Design review of an antibody Fv against archaeal translation initiation factor 5A

The target is translation initiation factor 5A from Archaea: MGWQEAEVRELKVGRYMMVDETPCKIMEINLSKPGKHGEAKARIVAIGIFDNQKKSVVFPVKHKVKVPIIEKKNAQVLSVANNEAQLMDSETYETFVLPLEPDQIDKVKPGTEVSYWEAMGTRRIMLQN

The starting Fv, numbered sequentially along each chain: VH: QVQLVQSGAEVKKPGASVKVSCKASGYTFTDYLMHWVRQAPGQGLEWIGKIRPSSGSTHFNQKFEDRATLTVDRSTSTVYMELSSLRSEDTAVYYCAKPYGLAFAYWGQGTTVTVSS VL: DIQMTQSPSSLSASVGDRVTITCRTSGNIRGFVAWYQQKPGKAPKLLIYNANNLFDAVPSRFSGSGSGTDYTLTISSLQPEDFATYYCQHGIRSPPTFGGGTKVEIK

Modelled complex:
């Protein structure tokens, strides 16, 4: 299982949650309490870590959500063609292909080692500054 | 433009240690693993291990794991290879190498290590 | 470990000859073979990577082919400066290993 369960009250900005089956980074959490006796609610703004899509949801603080397990790995670049990189994981030697974003094309060359993130069967190259 | 410059030749007695340096220039040092390969006289090439300069993480050929150490000085873009408990069969030319894919595109000039009584 | 078996171990040829060197591997290396030239007292020089890709500034008389466990380096018209020892290599698994070398001598 590539996720763990947590209550919304346990979430923090900069951490992760699943929104619509998509792993997202939490950007904002705004708490509100309707009336003196109502259950507190959290408005959460999150951005998909693989698609950069903004999501906004509201849940009661006791509501349970999925928190994805995110693995941060390294890979060696074997070749580059057609704005895609052929990669080999530095530890497992598994090979796979990922697309290059426009800002990655000049930095991802054969022989470089790059970071990539993996969650829920999806991978993305994450270059460090 | 890529340049790997190694330290000079060494003569050692059995049981001693040797430390060889490899200074890199002409590329982003922390973007590439650094490999070490040796060649005994009249023999083929033998991979020793590799180091990730960004973290100092290492991986070795099992043959050398108990005697080899790789370290890095990021401020000088230099990798060090140390081999301990030297034997006569460790007499070889030692190379650092920068990868290109799974190949080794750029090599240092080599450092001759001679182990003799 | 994946073993790399080169043949022949040595050969003699004349300038202008076509030279073929083979590398057989003990496991499938999926085309991730490199070829090197080494002259006495010098570090190896990369010629071919990923079976058939010519490295930068390498003369076009060098070519590579093969797949699976069988790979070939070809020099289409041997030149005097091609007198050297040639090595194949893989890096697809730890440890990377090299072939035993092929010494090419000019007659």
């Amino acid at each position: 299982m590539g996720w763990q369960e947590a209550e919304v009250r346990e979430l923090k900005v900069g951490r992760y949650m699943m929104v619509d089956e998509t792993p997202c980074k939490i950007m904002e959490i705004n708490l509100s309490k309707p009336g003196k006796h109502g259950e507190a609610k959290a408005r959460i703004v999150a951005i998909g870590i693989f698609d950069n899509q903004k999501k906004s949801v509201v849940f009661p603080v006791k509501h349970k959500v999925k928190v994805p397990i995110i693995e941060k790995k390294n890979a060696q670049v074997l070749s580059v063609a057609n704005n895609e990189a052929q990669l080999m994981d530095s530890e497992t030697y598994e090979t796979f292909v990922l697309p290059l974003e426009p800002d990655q094309i000049d930095k991802v060359k054969p022989g470089t080692e790059v970071s990539y993130w993996e969650a829920m069967g999806t991978r993305r190259i994450m270059l460090q500054n | 433009q890529v340049q790997l410059v190694q330290s000079g030749a060494e003569v050692k007695k059995p049981g001693a240690s040797v430390k060889v340096s490899c200074k890199a220039s002409g590329y982003t040092f922390t973007d590439y693993l650094m490999h070490w390969v040796r060649q005994a006289p009249g023999q083929g090439l033998e991979w020793i291990g590799k180091i990730r300069p960004s973290s100092g993480s290492t991986h070795f050929n099992q043959k050398f794991e108990d005697r080899a150490t790789l370290t890095v000085d990021r401020s000088t873009s230099t990798v060090y290879m140390e081999l301990s408990s030297l034997r006569s069969e460790d007499t070889a030319v030692y190379y650092c190498a920068k990868p290109y894919g799974l190949a080794f595109a750029y090599w240092g000039q080599g450092t001759t290590v001679t182990v003799s009584s | 470990d994946i073993q790399m078996t080169q043949s022949p171990s040595s050969l003699s040829a004349s300038v202008g000859d076509r030279v073929t060197i083979t590398c057989r591997t003990s496991g499938n290396i999926r085309g991730f073979v490199a070829w090197y030239q080494q002259k006495p007292g010098k570090a190896p020089k990369l010629l071919i990577y990923n079976a058939n890709n010519l490295f930068d500034a390498v003369p076009s008389r060098f070519s590579g082919s093969g797949s699976g466990t069988d790979y070939t380096l070809t020099i289409s018209s041997l030149q005097p400066e091609d007198f050297a020892t040639y090595y194949c290599q893989h890096g697809i698994r730890s440890p990377p290993t090299f072939g035993g070398g092929t010494k090419v001598e000019i007659k």

All structures and binding changes described here are computed predictions, and none has been checked by experiment.

Trial 1 makes the mutation H:Y100Q in CDR-H3 (H: and L: mark the antibody's heavy and light chains, and target residues have no prefix). H:Tyr100 rests against Pro110 in a target loop. The mutation is predicted to weaken binding, and the complex can no longer be modelled with confidence. Aromatic rings stack well on proline, and a flexible, polar glutamine probably cannot replace that flat surface. The starting design remains the parent sequence.

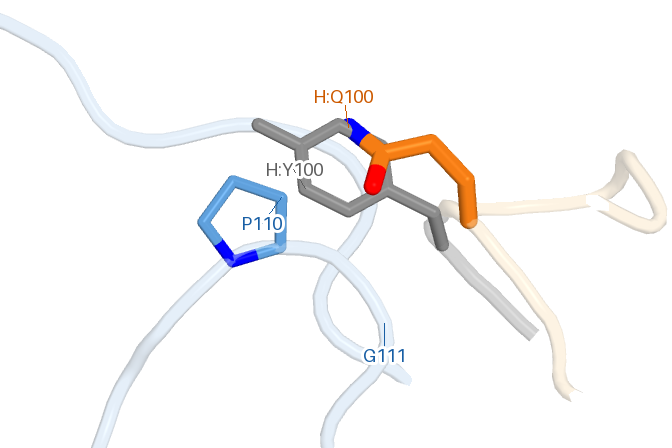
H:Y100Q is shown with the old side chain in gray, the new one in orange, and target residues Pro110 and Gly111 in blue. Here and below, any dashes link polar atoms that lie close in one sampled model; only those that persist from model to model count as bonds in the text.

Trial 2 introduces H:A105D at a CDR-H3 position where alanine has no consistent contact with the target. The variant scores above the parent sequence and replaces it. The aspartate makes no consistent contact either, and H:Leu33 loses its packing against Glu113, so the contacts do not explain the gain. An indirect effect on loop shape or overall charge is possible.

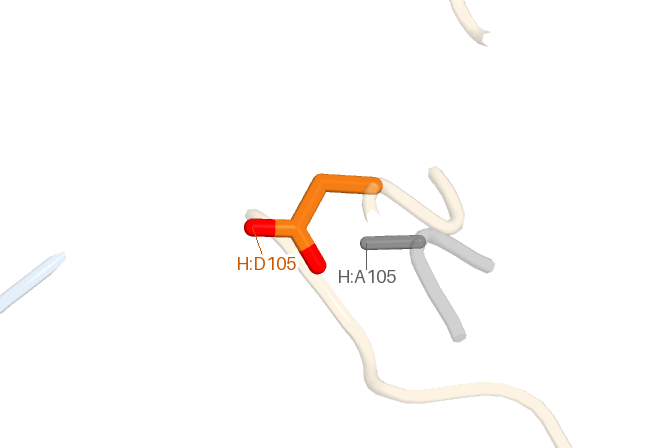
H:A105D is shown with no target residue near enough to be drawn.

Trial 3 tests H:Y32A in CDR-H1, where the tyrosine lies against Gly111 and Thr112 of a target strand. The result is a poorer predicted binder, so tyrosine stays. No reliable bound arrangement emerges. Glycine leaves the target backbone accessible to a broad ring, and alanine is probably too short to cover it.

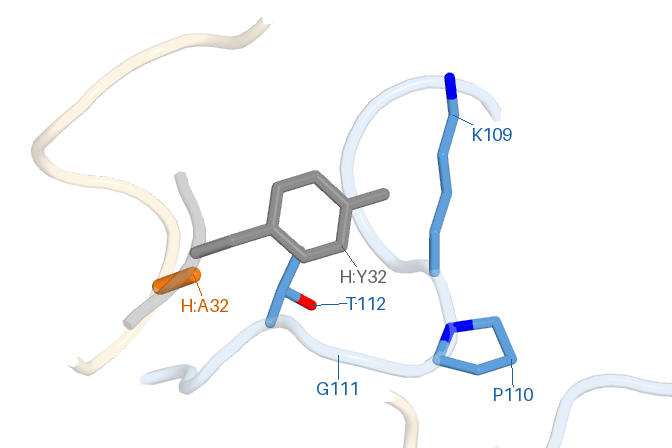
H:Y32A is shown beside target residues Lys109, Pro110, Gly111 and Thr112.

Trial 4 adds a methyl group to CDR-H3 with H:G101A. The glycine only grazes Val77, Leu78, Pro110 and Gly111. This mutation is predicted to strengthen binding and is carried forward with H:A105D. H:Ala101 packs against Leu78, and L:Asn50 gains a hydrogen bond to the backbone of that leucine. H:Leu33 and H:Arg52 gain packing against Glu113, while H:Pro99 loses its contact with Gly111. The methyl probably fills a small hydrophobic gap, and it may also make the loop less flexible.

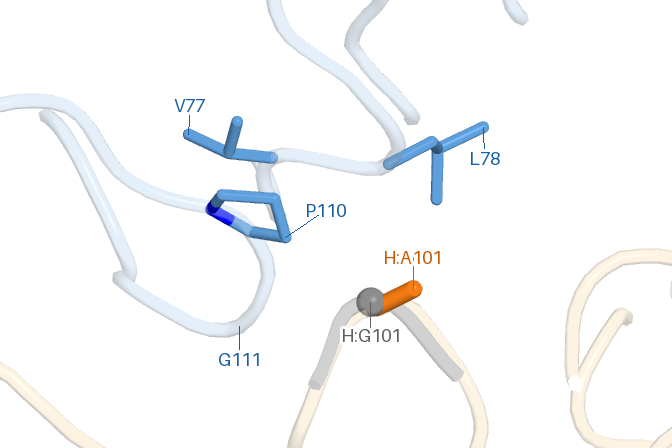
H:G101A is shown among target residues Val77, Leu78, Pro110 and Gly111.

Trial 5 moves to CDR-L3 with L:G91R, replacing a glycine in marginal contact with Met88. It scores far below the parent sequence and is dropped. The arginine forms a hydrogen bond to Gln76, but H:Arg52 loses its packing against Glu113. Fitting a long, charged side chain near the nonpolar Met88 likely costs more than the hydrogen bond returns.

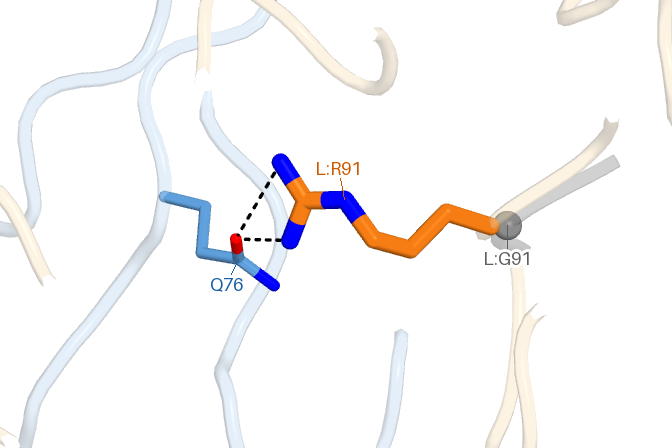
L:G91R is shown with target residue Gln76.

Trial 6 combines H:K50D in CDR-H2 with L:S94Y in CDR-L3. H:Lys50 brushes the target's Tyr93, and the backbone of L:Ser94 forms a hydrogen bond to the same residue. The pair is predicted to impair binding severely, and neither mutation is kept. The modelled complex is too uncertain to reveal new contacts. The charge reversal, the added bulk near Tyr93, or both could be responsible.

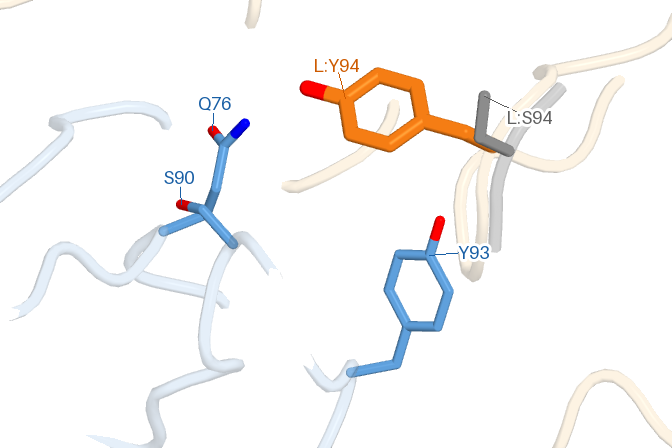
L:S94Y is shown near target residues Gln76, Ser90 and Tyr93.

Trial 7 pairs H:A101P with L:S94Y, changing the alanine that packs against Leu78 and the serine whose backbone bonds to Tyr93. This variant is a much poorer predicted binder, and the parent sequence stands. The proline still meets Leu78 and the new tyrosine keeps the backbone bond, but L:Asn50 loses its hydrogen bond to Leu78. Proline may distort CDR-H3. L:S94Y also comes under suspicion because it appears in both this trial and the previous one, although neither isolates it.

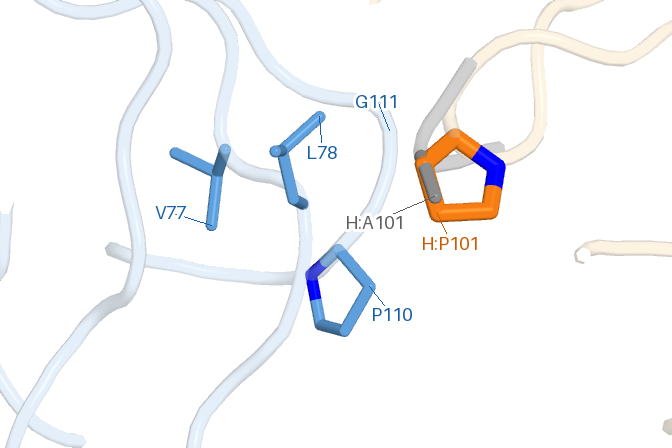
H:A101P is shown among target residues Val77, Leu78, Pro110 and Gly111.

Trial 8 makes H:D31Q in CDR-H1 and L:F32H in CDR-L1. H:Asp31 shares a backbone-to-backbone hydrogen bond with Glu113, and L:Phe32 sits against Leu78. Together the mutations are predicted to weaken binding and are set aside. Both contacts survive. Elsewhere, H:Leu33 gains packing against Gln76, and Tyr93 gains a hydrogen bond from H:Lys50 while losing its packing with L:Arg93 and its bond with L:Ser94. A backbone bond depends little on the side chain, so the smaller, more polar histidine beside Leu78 is a plausible cause, but the two effects cannot be separated.

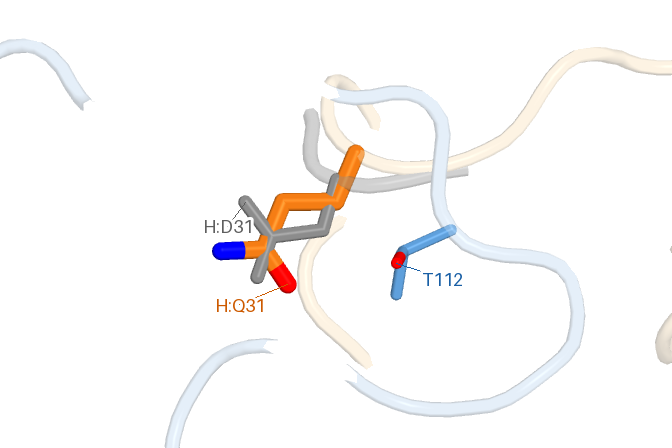
H:D31Q is shown beside target residue Thr112.

Trial 9 removes a CDR-L3 side chain with L:R93G, where the arginine leans against the target's Tyr93. Predicted binding is essentially unchanged, and the parent sequence is retained. The glycine only skims Tyr93, and the backbone hydrogen bond from L:Ser94 disappears. These contacts apparently contribute little, or added loop freedom offsets their loss.

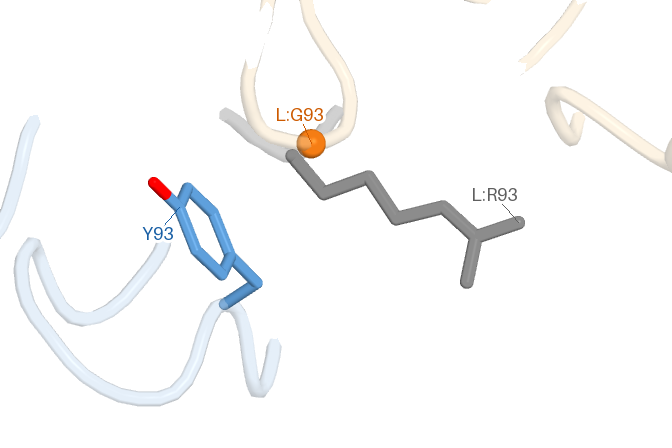
L:R93G is shown with target residue Tyr93.

Trial 10 joins H:K50Y to H:L102N. The lysine lightly touches Tyr93, while the CDR-H3 leucine packs against Leu78 and Met88. The variant scores below the parent sequence and is not kept. H:Tyr50 forms a hydrogen bond to the backbone of Ser90, but H:Asn102 hardly reaches Leu78 and Met88. The hydrogen bonds from L:Asn50 to Leu78 and from L:Ser94 to Tyr93 are also lost. Placing a polar amide on a hydrophobic patch is a likely cost, though the tyrosine may contribute too.

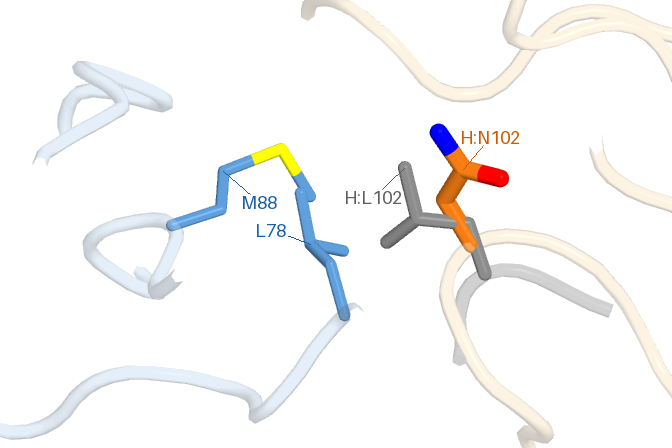
H:L102N is shown with target residues Leu78 and Met88.

Trial 11 shortens neighboring CDR-L3 residues with L:I92A and L:R93G. The isoleucine makes glancing contact with Met88 and Tyr93, and the arginine packs against Tyr93. The pair is predicted to improve binding, and both mutations enter the parent sequence. Each new residue only brushes Tyr93, and the L:Ser94 hydrogen bond is lost. However, L:Phe32 now packs against Met88 and Thr95, and H:Leu102 against Gln76. A less bulky CDR-L3 may let these residues settle closer to the target strands. Since L:R93G alone makes little difference, the gain points to L:I92A, either by itself or in concert with the glycine.

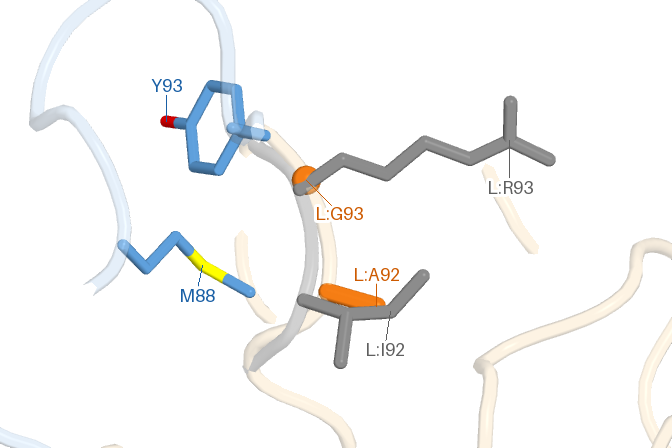
L:I92A and L:R93G are shown near target residues Met88 and Tyr93.

Trial 12 tests H:Y32F with L:G91L. The tyrosine covers Gly111 and Thr112, and the glycine lies just within reach of Met88 and Tyr93. This combination scores far below the parent sequence and is discarded. Phenylalanine preserves the ring's contacts, whereas the leucine only grazes Gln76 and Met88. L:Ser94 regains its bond to Tyr93, but H:Leu102 loses its packing against Gln76 and L:Asn50 its bond to Leu78. Taken with L:G91R, this suggests that L:Gly91 leaves little room for a large side chain, charged or not. A cost from removing the tyrosine hydroxyl cannot be excluded.

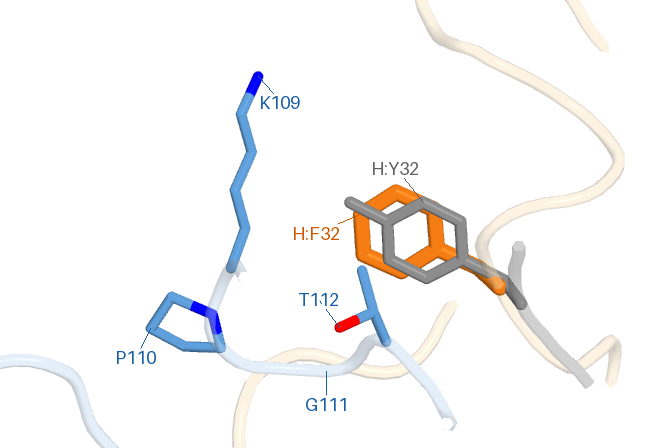
H:Y32F is shown beside target residues Lys109, Pro110, Gly111 and Thr112.

Trial 13 makes H:L102M, replacing the leucine that now contacts Gln76, Leu78 and Met88. The mutation is predicted to weaken binding greatly, so leucine stays. The antibody cannot be placed reliably on the target, which leaves the new contacts unknown. Methionine is also hydrophobic, so the site may depend on leucine's shorter, branched shape as well as its nonpolar character.

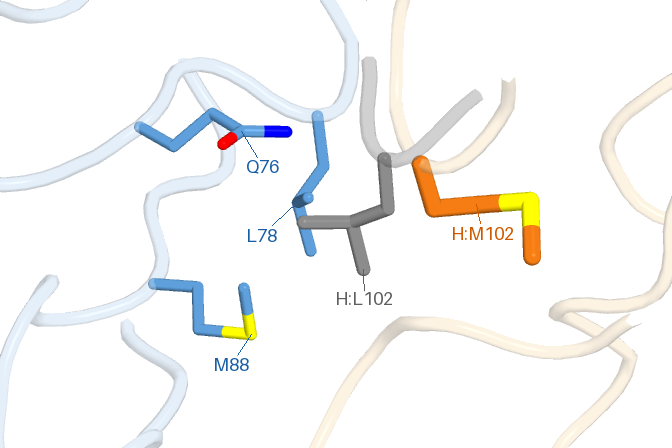
H:L102M is shown with target residues Gln76, Leu78 and Met88.

Trial 14 introduces H:R52K in CDR-H2, where the arginine forms a salt bridge with Glu113. The variant is a poorer predicted binder and is not adopted. Lysine keeps the salt bridge and L:Ser94 regains its bond to Tyr93, so the contacts offer no clear explanation. Arginine's flat guanidinium group may simply meet the carboxylate with better geometry.

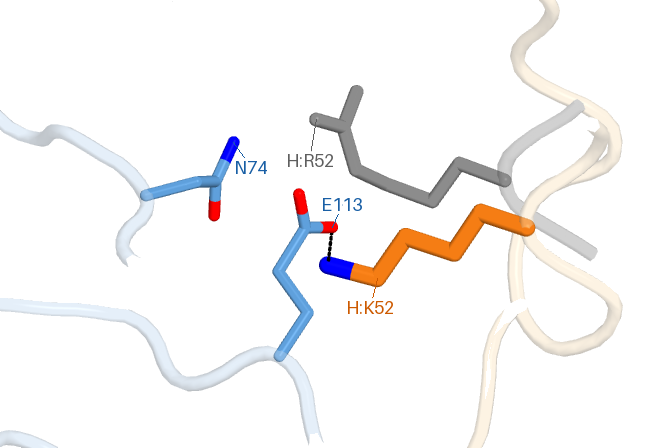
H:R52K is shown near target residues Asn74 and Glu113.

The best design comes from trial 11 and carries H:G101A, H:A105D, L:I92A and L:R93G. It is a far better predicted binder than the starting Fv, and its interface is modelled with moderate confidence.

Its sequence is: VH: QVQLVQSGAEVKKPGASVKVSCKASGYTFTDYLMHWVRQAPGQGLEWIGKIRPSSGSTHFNQKFEDRATLTVDRSTSTVYMELSSLRSEDTAVYYCAKPYALAFDYWGQGTTVTVSS VL: DIQMTQSPSSLSASVGDRVTITCRTSGNIRGFVAWYQQKPGKAPKLLIYNANNLFDAVPSRFSGSGSGTDYTLTISSLQPEDFATYYCQHGAGSPPTFGGGTKVEIK

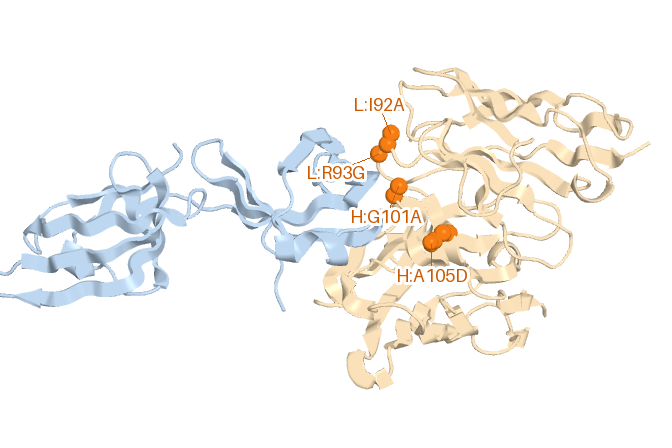
The final complex is shown with the target in pale blue, the antibody in pale orange, and side chains that differ from the start as orange spheres.

The predictions favor a closely fitted nonpolar surface over the target's Leu78 and Met88. That means a small side chain at H:Ala101, a branched hydrophobic one at H:Leu102, and probably a nonpolar ring at L:Phe32. Beside this patch, they favor aromatic rings at H:Tyr100, against Pro110, and at H:Tyr32, against Gly111 and Thr112.

Among the polar contacts, Glu113 pairs with the backbone of H:Asp31 and with H:Arg52, where arginine is preferred to lysine. The hydrogen bond from L:Asn50 to the Leu78 backbone looks worth preserving, as every variant that loses it scores below its parent sequence. The bond from L:Ser94 to Tyr93 appears dispensable. H:Asp105 is favored despite having no steady contact with the target.

In CDR-L3, the predictions favor the small residues L:Gly91 and L:Ala92, with L:Gly93 tolerated alongside them. They argue against bulk in place of L:Gly91, removal of the ring at H:Tyr32 or H:Tyr100, and methionine in place of H:Leu102. L:S94Y, H:A101P, H:L102N, L:F32H and replacements of H:Lys50 also warrant caution, although the evidence against them comes only from paired mutations.